Designing a minibinder for an Acinetobacter Knr4/Smi1-like domain-containing protein

Target sequence: MTLLKTHIEFRSDNFPPTSEEKEEWDRQIWGHTLAKYLSEELPKYGLNVSDFINEDWGYLIPLADEKFKGIWVGCNHYQEYENGFWVFIDPCRPIIKKGFFKKIDISEQLTFVADILNEILTSNPEIYAQHWWDEKDMKLIGE

Starting binder sequence: QEKRYLLFLLYLRVKMSRENRIIFRLLLRVIRKHKDEVDKEEVAKRIRSFIRAGDAEGFKAFIQELFDKYGVKADVDAFDFDELVRIYNSN

Predicted structure:
């Protein structure tokens, strides 16, 4: 079974930490500028968003349209590079449970979101070194 | 490649409960602040090994030893290792 690629890493100098991020937690968590950028770009491609939320691991961008209910985009700084970032789609599995006995196939929605993220991230000349990962490969990094 | 071991740990952290994420936040901080002494490849490999073996006690002892060495105070015994195993083995 081919797993969906739902995680993308890349590099860019255009998403520096904010003043607040520089002061908090030894800059372990930043990505506000990236989250703002994605929140502004996603609607241009037909993925409406309402806001983005600061989590203790990064930033969460819920998709606002009913068709994408329960799907969100996460992002943060990828600490192994000063200008490294990663973005992911959750849920990252094509089949999800709705209630006790109902399963819903969201592979079309996940693919649509991934294609739009790819277009946003590859069409910007200030973003480079893009690499997509599926969940299996993420769990096996370094082996 | 050495430079992706933190991405593995970040992946696990994002999927955890808030309480468990505190432990991984502290772990990632130790790795970053002491990069000349702490081998992130070794840490990632050890954590994966404990998860695959279901070795909660080994995992907690390893994290506690690392935190003790660098003066980190945290309730490592309260870490929900079963959650970590479920995350790693989820489809």
């Amino acid at each position: 079974m081919t797993l969906l690629k739902t995680h993308i890493e890349f590099r860019s100098d255009n998403f520096p930490p904010t003043s607040e991020e520089k002061e908090e937690w030894d800059r372990q968590i930043w990505g506000h500028t990236l989250a703002k950028y994605l929140s502004e770009e996603l609607p241009k491609y037909g993925l409406n968003v309402s806001d983005f939320i600061n989590e203790d691991w990064g930033y969460l961008i819920p998709l606002a349209d009913e068709k994408f209910k329960g799907i969100w985009v996460g992002c943060n700084h990828y600490q192994e590079y000063e200008n490294g970032f990663w973005v992911f789609i959750d849920p990252c599995r094509p089949i999800i449970k709705k209630g006790f006995f109902k399963k819903i196939d969201i592979s079309e929605q996940l693919t649509f979101v991934a294609d739009i993220l790819n277009e946003i991230l590859t069409s910007n000349p200030e973003i480079y070194a893009q690499h997509w990962w599926d969940e299996k490969d993420m769990k096996l990094i370094g082996e | 490649q050495e430079k992706r071991y933190l991405l593995f740990l970040l992946y696990l952290r994002v999927k955890m409960s808030r309480e468990n994420r505190i432990i991984f936040r502290l772990l990632l901080r130790v790795i970053r602040k002491h990069k000349d002494e702490v081998d992130k490849e070794e840490v990632a490999k050890r954590i994966r090994s404990f998860i695959r073996a279901g070795d909660a006690e080994g995992f907690k002892a390893f994290i506690q030893e690392l935190f003790d060495k660098y003066g980190v105070k945290a309730d490592v015994d309260a870490f929900d290792f079963d959650e970590l195993v479920r995350i790693y083995n989820s489809n």

All structures here are computed, and every effect on binding is judged from those models rather than measured.

What do Y5F, R25Y and R32A do to the starting design, our first running best? Predicted affinity is lower, so the variant is dropped. Binder Phe5 keeps Tyr5's packing on target Gly142 but loses its backbone hydrogen bond to Glu80. On helix 2, Tyr25 gains contacts with target Asp26 and Arg27, while position 32 remains peripheral. No single mutation can be blamed.

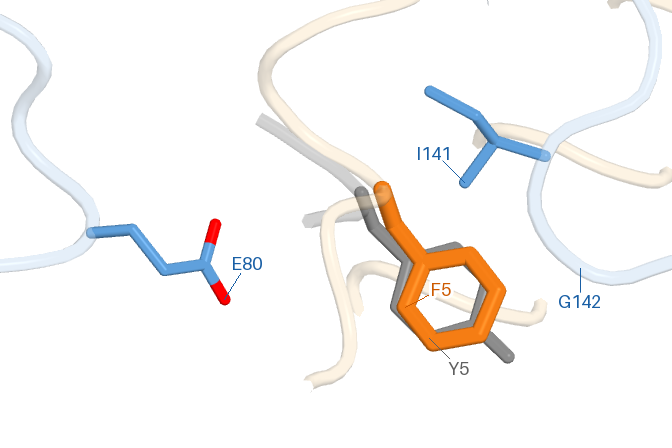
Y5F beside target Glu80, Ile141 and Gly142, with the old side chain gray, the new one orange and target residues blue. In every panel, a dashed line is a polar contact in that particular model; the text counts only contacts that most of the models share.

How does the binder respond to K3F with R52Q? This variant underperforms in silico. Where Lys3 only grazed the target, Phe3 packs on Glu80 and Tyr81. In helix 3, however, Gln52 cannot replace Arg52's salt bridge to target Glu143, and binder Lys15 loses its bridge to Glu135. The lost charge pairs may outweigh the added packing.

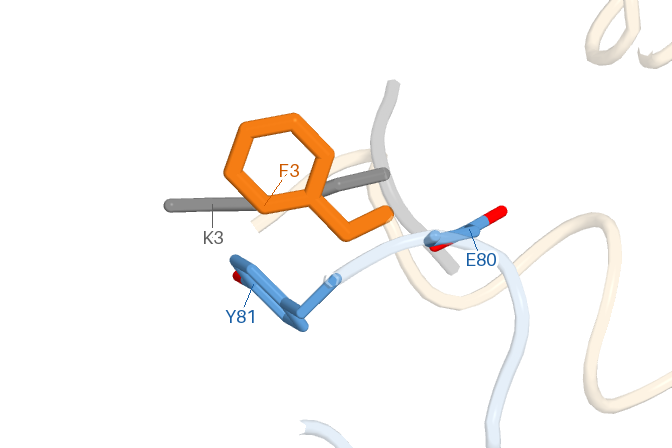
K3F with target Glu80 and Tyr81.

What happens with Y5H alone? Predicted binding is about the same, and Tyr5 stays. At the start of helix 1, His5 preserves both the backbone hydrogen bond to target Glu80 and the packing on Gly142, suggesting that a smaller ring can do this job.

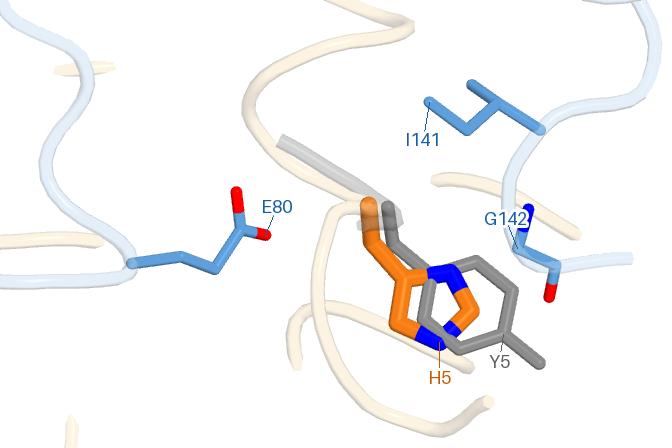
Y5H with target Glu80, Ile141 and Gly142.

What is the effect of F8Q in helix 1? The variant is expected to be a much weaker binder. Phe8 rests against target Lys139 and Ile141, whereas with Gln8 no reliable complex emerges. A polar amide is probably a poor substitute for a ring covering isoleucine and the hydrocarbon part of lysine.

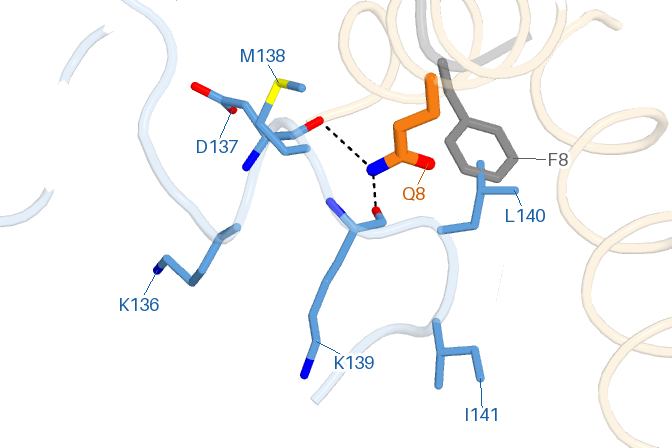
F8Q near target Met138, Lys139, Leu140 and Ile141.

How does V14P fare? It is expected to hurt. Binder Val14 nestles against target Trp57, Trp86 and Phe88, and Pro14 no longer reaches Trp86. Binder Phe8 also loses touch with Ile141. Proline lacks the backbone NH that a helix needs, so it may distort helix 1 as well as fit this aromatic patch less well.

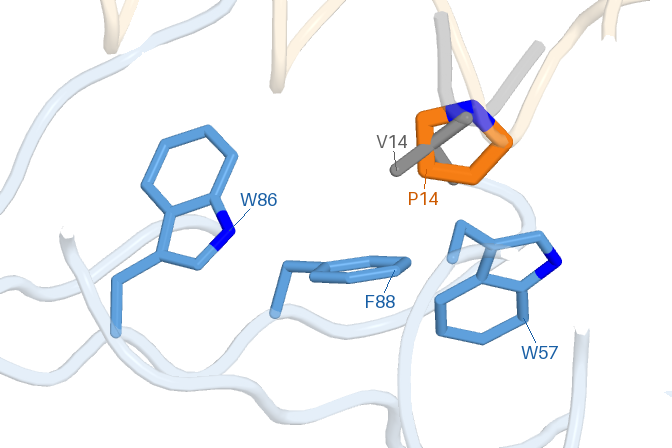
V14P with target Trp57, Trp86 and Phe88.

What about F8E? Predicted affinity is far lower. Glutamate could in principle pair with target Lys139, but the binder gives up Phe8's packing on that residue and Ile141, and its placement becomes uncertain. As with glutamine, the likely lesson is that this site prefers a nonpolar surface.

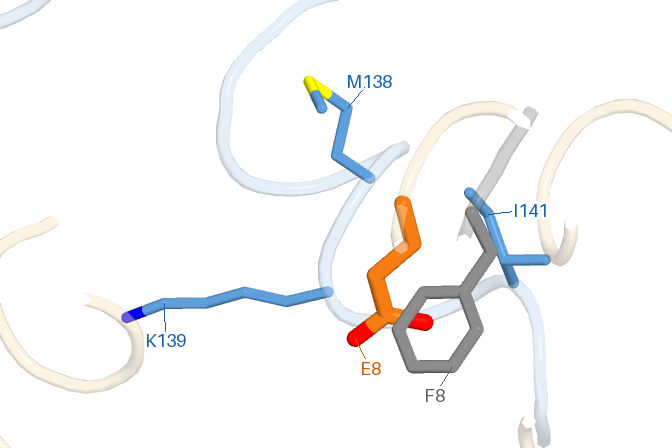
F8E with target Met138, Lys139 and Ile141.

What do R32F and K33N do in helix 2? The variant outperforms in silico and becomes the running best. Arg32 only brushed target Trp25 and Gln28, whereas Phe32 packs on Gln79. Asn33 makes no lasting contact, but Lys33 offered little. Binder Leu7 also picks up target Trp133, and Arg13 hydrogen-bonds to Gln28. The new ring is a plausible contributor, though the two mutations are not separated.

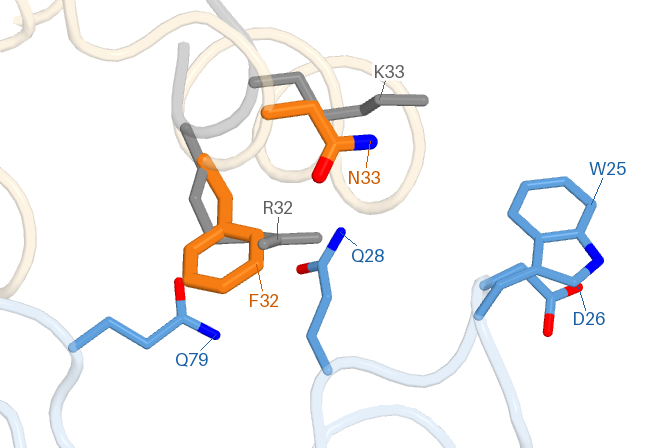
R32F and K33N with target Trp25, Asp26, Gln28 and Gln79.

What comes of combining R4N, F8M and V14W? Predicted binding is much weaker, with no dependable docked structure. The variant removes Arg4, which forms a salt bridge with target Glu9 and contacts Tyr81, Trp133 and Ile141. It also takes Phe8's ring away from Lys139 and puts a bulky tryptophan where valine fits among the target's aromatics. Any of these could be costly.

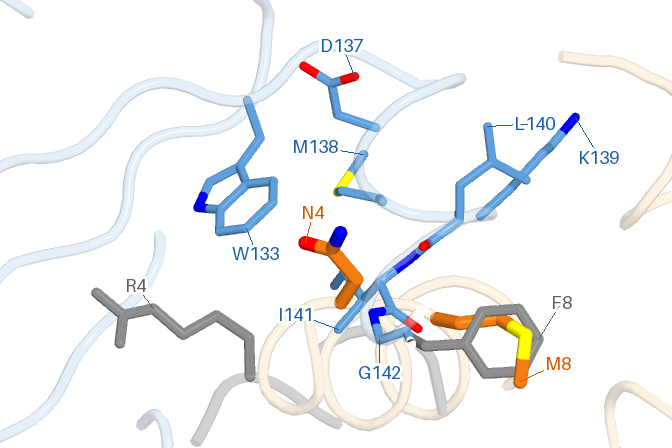
R4N and F8M, laid onto the earlier design's pose, near target Trp133, Lys139 and Ile141.

What does the charge reversal K15E do? It is expected to hurt badly. Lys15 in helix 1 forms a salt bridge with target Asp90, and in the starting design it reaches Glu135 too. The Glu15 variant has no convincing bound arrangement, probably because these acidic neighbors repel it.

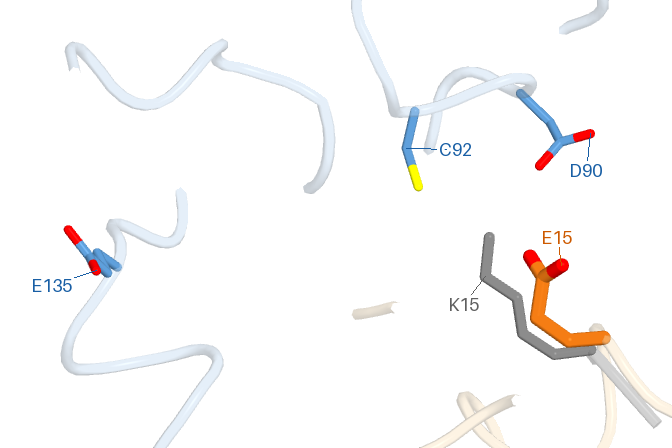
K15E with target Asp90, Cys92 and Glu135.

How do R29L and Y88E perform together? Predicted affinity falls sharply, and the binder cannot be placed with confidence. Arg29 only skims target Asp26 and Gln28 in the running best, while Tyr88 in helix 5 packs on Lys139 and makes a backbone hydrogen bond to it. Losing that ring seems the likelier cause, but neither mutation is tried alone.

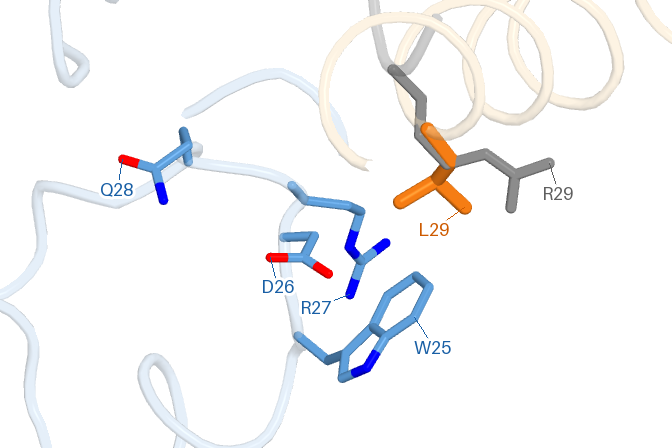
R29L beside target Trp25, Asp26, Arg27 and Gln28.

What follows from L6Y, L7Y and R29H? The variant underperforms by a wide margin in silico. Binder Tyr6 hydrogen-bonds to target Gln79 but gives up Leu6's packing on Glu80. Leu7 lies among target Tyr78, Trp86, Trp133, Met138 and Ile141; Tyr7 loses Trp133 and Ile141 while bonding to Glu9. His29 adds packing on target Trp25. Tyrosine may be too large and polar for the Leu7 pocket, although its effect is not isolated.

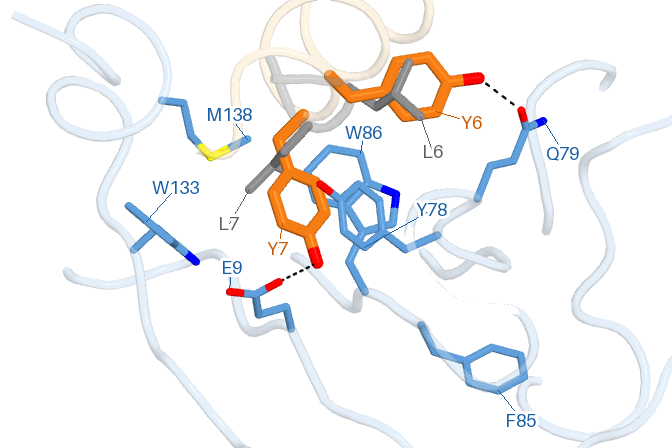
L7Y and L6Y with target Glu9, Tyr78, Gln79, Trp86, Trp133 and Met138.

What is the result of K3Y in the binder's opening loop? A much weaker binder is expected, and the model finds no trustworthy complex. Lys3 makes only glancing contact with target Glu80, so the contacts do not explain a drop this large.

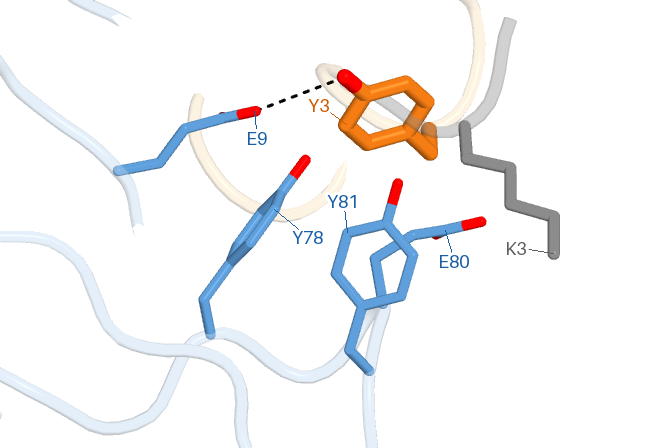
K3Y with target Glu9, Tyr78, Glu80 and Tyr81.

How does R48Q in helix 3 compare? Predicted binding is stronger, making this the running best. Arg48's salt bridge to target Glu143 and hydrogen bond to the Ile141 backbone disappear. Gln48 instead bonds to the backbone of Lys139 and Leu140 and packs on Leu140, as binder Tyr5 and Phe8 now do. Binder Arg18 gains a salt bridge to Asp56, while Arg4 loses its bridge to Glu9. The shorter side chain may let the binder settle closer to Leu140.

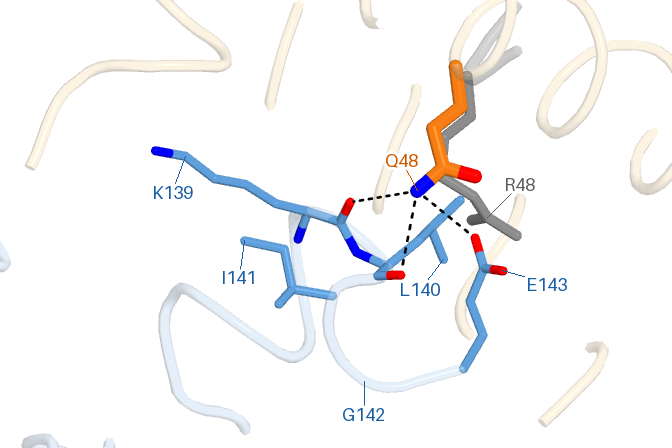
R48Q alongside target Lys139, Leu140, Ile141, Gly142 and Glu143.

What does L10Q do on this background? Predicted affinity is much lower. Leu10 in helix 1 packs on target Tyr78 and Trp86; Gln10 keeps Trp86 and hydrogen-bonds to Asn76 but loses Tyr78. Binder Arg13 and Arg25 also lose their bonds to target Gln28, and Arg25 its salt bridge to Asp26. In this setting, the new hydrogen bond apparently fails to repay those losses.

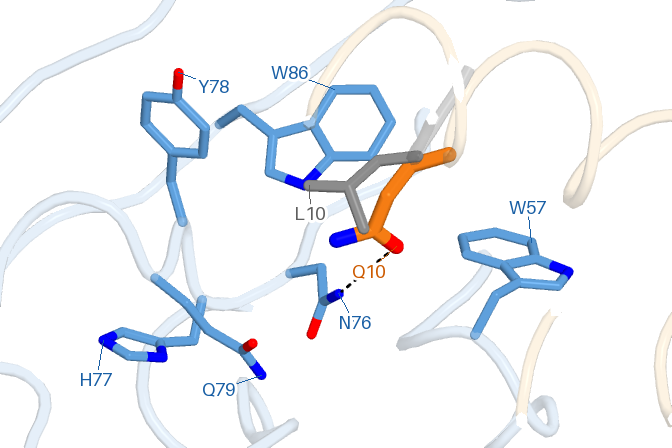
L10Q with target Asn76, Tyr78, Gln79 and Trp86.

And what if L6F, L10Q and Q48R come together? The variant is expected to be a stronger binder and takes over as the running best. Phe6 retains Leu6's packing on target Gln79 and Glu80, releases Tyr78 and adds a backbone hydrogen bond to Glu80. Gln10 still touches Trp86 but this time bonds to Gln79. Arg48 restores the salt bridge to Glu143, and binder Arg4 regains its own to Glu9. Since L10Q alone is predicted to hurt and Q48R undoes an earlier gain, these residues seem to depend on their context. Phe6 is never tried alone, so the credit belongs to the combination.

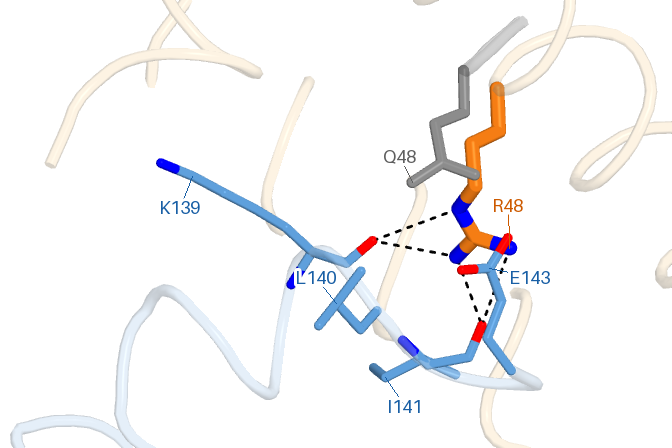
Q48R with target Lys139, Leu140, Ile141 and Glu143.

What do R25I and F32A change? Predicted binding is weaker. Binder Arg25 packs on target Trp25, whereas Ile25 merely grazes Asp26 and Asp56. Ala32 gives up Phe32's contact with Gln79. Both substitutions shorten side chains on helix 2, which probably loosens its hold despite new polar contacts from binder Gln10 and Lys15.

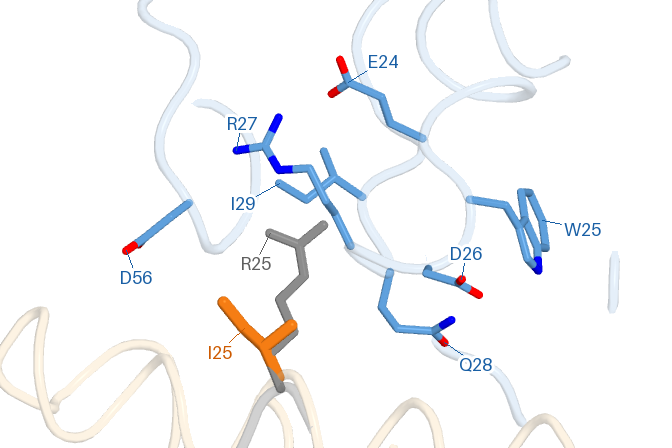
R25I near target Trp25, Asp26, Gln28 and Asp56.

How does the pair Y11W and V14E do? It is expected to hurt severely. Binder Trp11 keeps target Met138 and Lys139 but loses Tyr11's packing on His7 and its hydrogen bond to Glu135. Glu14 hydrogen-bonds to target His7 and Trp86, yet of valine's packing partners only Phe88 remains. Losing the tyrosine hydroxyl and placing a charge among aromatic rings may both contribute.

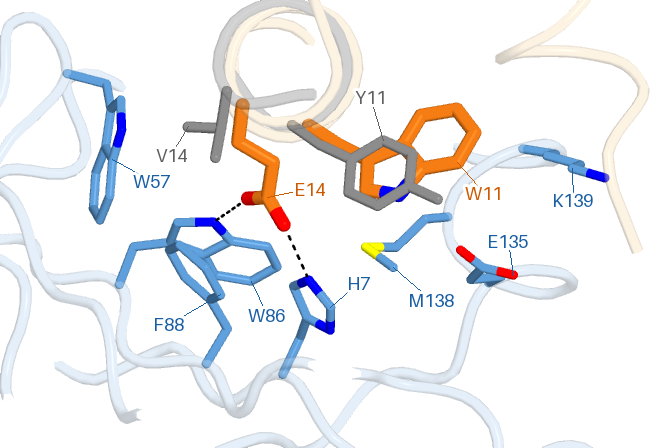
Y11W and V14E with target His7, Trp57, Trp86, Phe88, Glu135, Met138 and Lys139.

The best design overall carries L6F, L10Q, R32F and K33N, with position 48 back to arginine. It far outperforms the starting design in silico, and its interface is modelled with confidence.

Final binder sequence: QEKRYFLFLQYLRVKMSRENRIIFRLLLRVIFNHKDEVDKEEVAKRIRSFIRAGDAEGFKAFIQELFDKYGVKADVDAFDFDELVRIYNSN

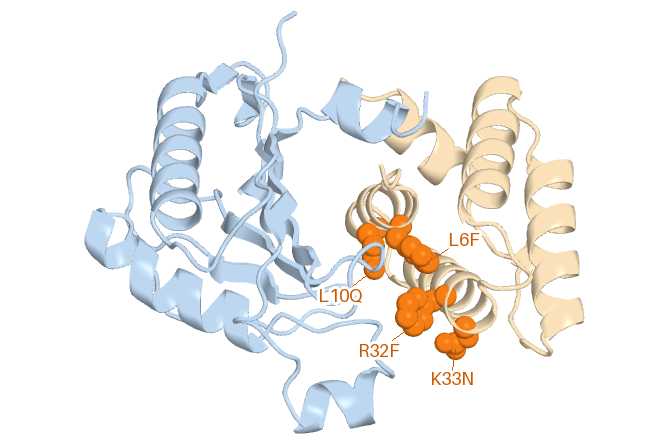
The whole final complex, with the target pale blue, the binder pale orange and side chains that differ from the start as orange spheres.

For this target, the predictions favor a largely nonpolar face on helix 1. Binder Leu7 fits against target Tyr78, Trp86 and Met138, Phe8 covers Lys139 and Ile141, and compact Val14 meets Trp57, Trp86 and Phe88. Tyr11 adds a ring and a hydroxyl for target Glu135. Farther out, the models favor rings at binder positions 6 and 32 against target Gln79, and at 88 against Lys139. The evidence for positions 6, 7, 11, 32 and 88 comes only from combined mutations.

Around this core, the predictions favor positive binder residues facing the target's acids: Lys15 near Asp90 and Glu135, Arg4 at Glu9, Arg18 and Arg21 at Asp56, and Arg52 at Glu143. Position 48 can reach the target backbone around Lys139 with arginine or glutamine, and position 5 accepts tyrosine or histidine. The models argue against glutamine or glutamate at 8, proline at 14, a negative charge at 15 and tyrosine at 3. Glutamine at 10 is favored only in the company of Phe6 and Arg48.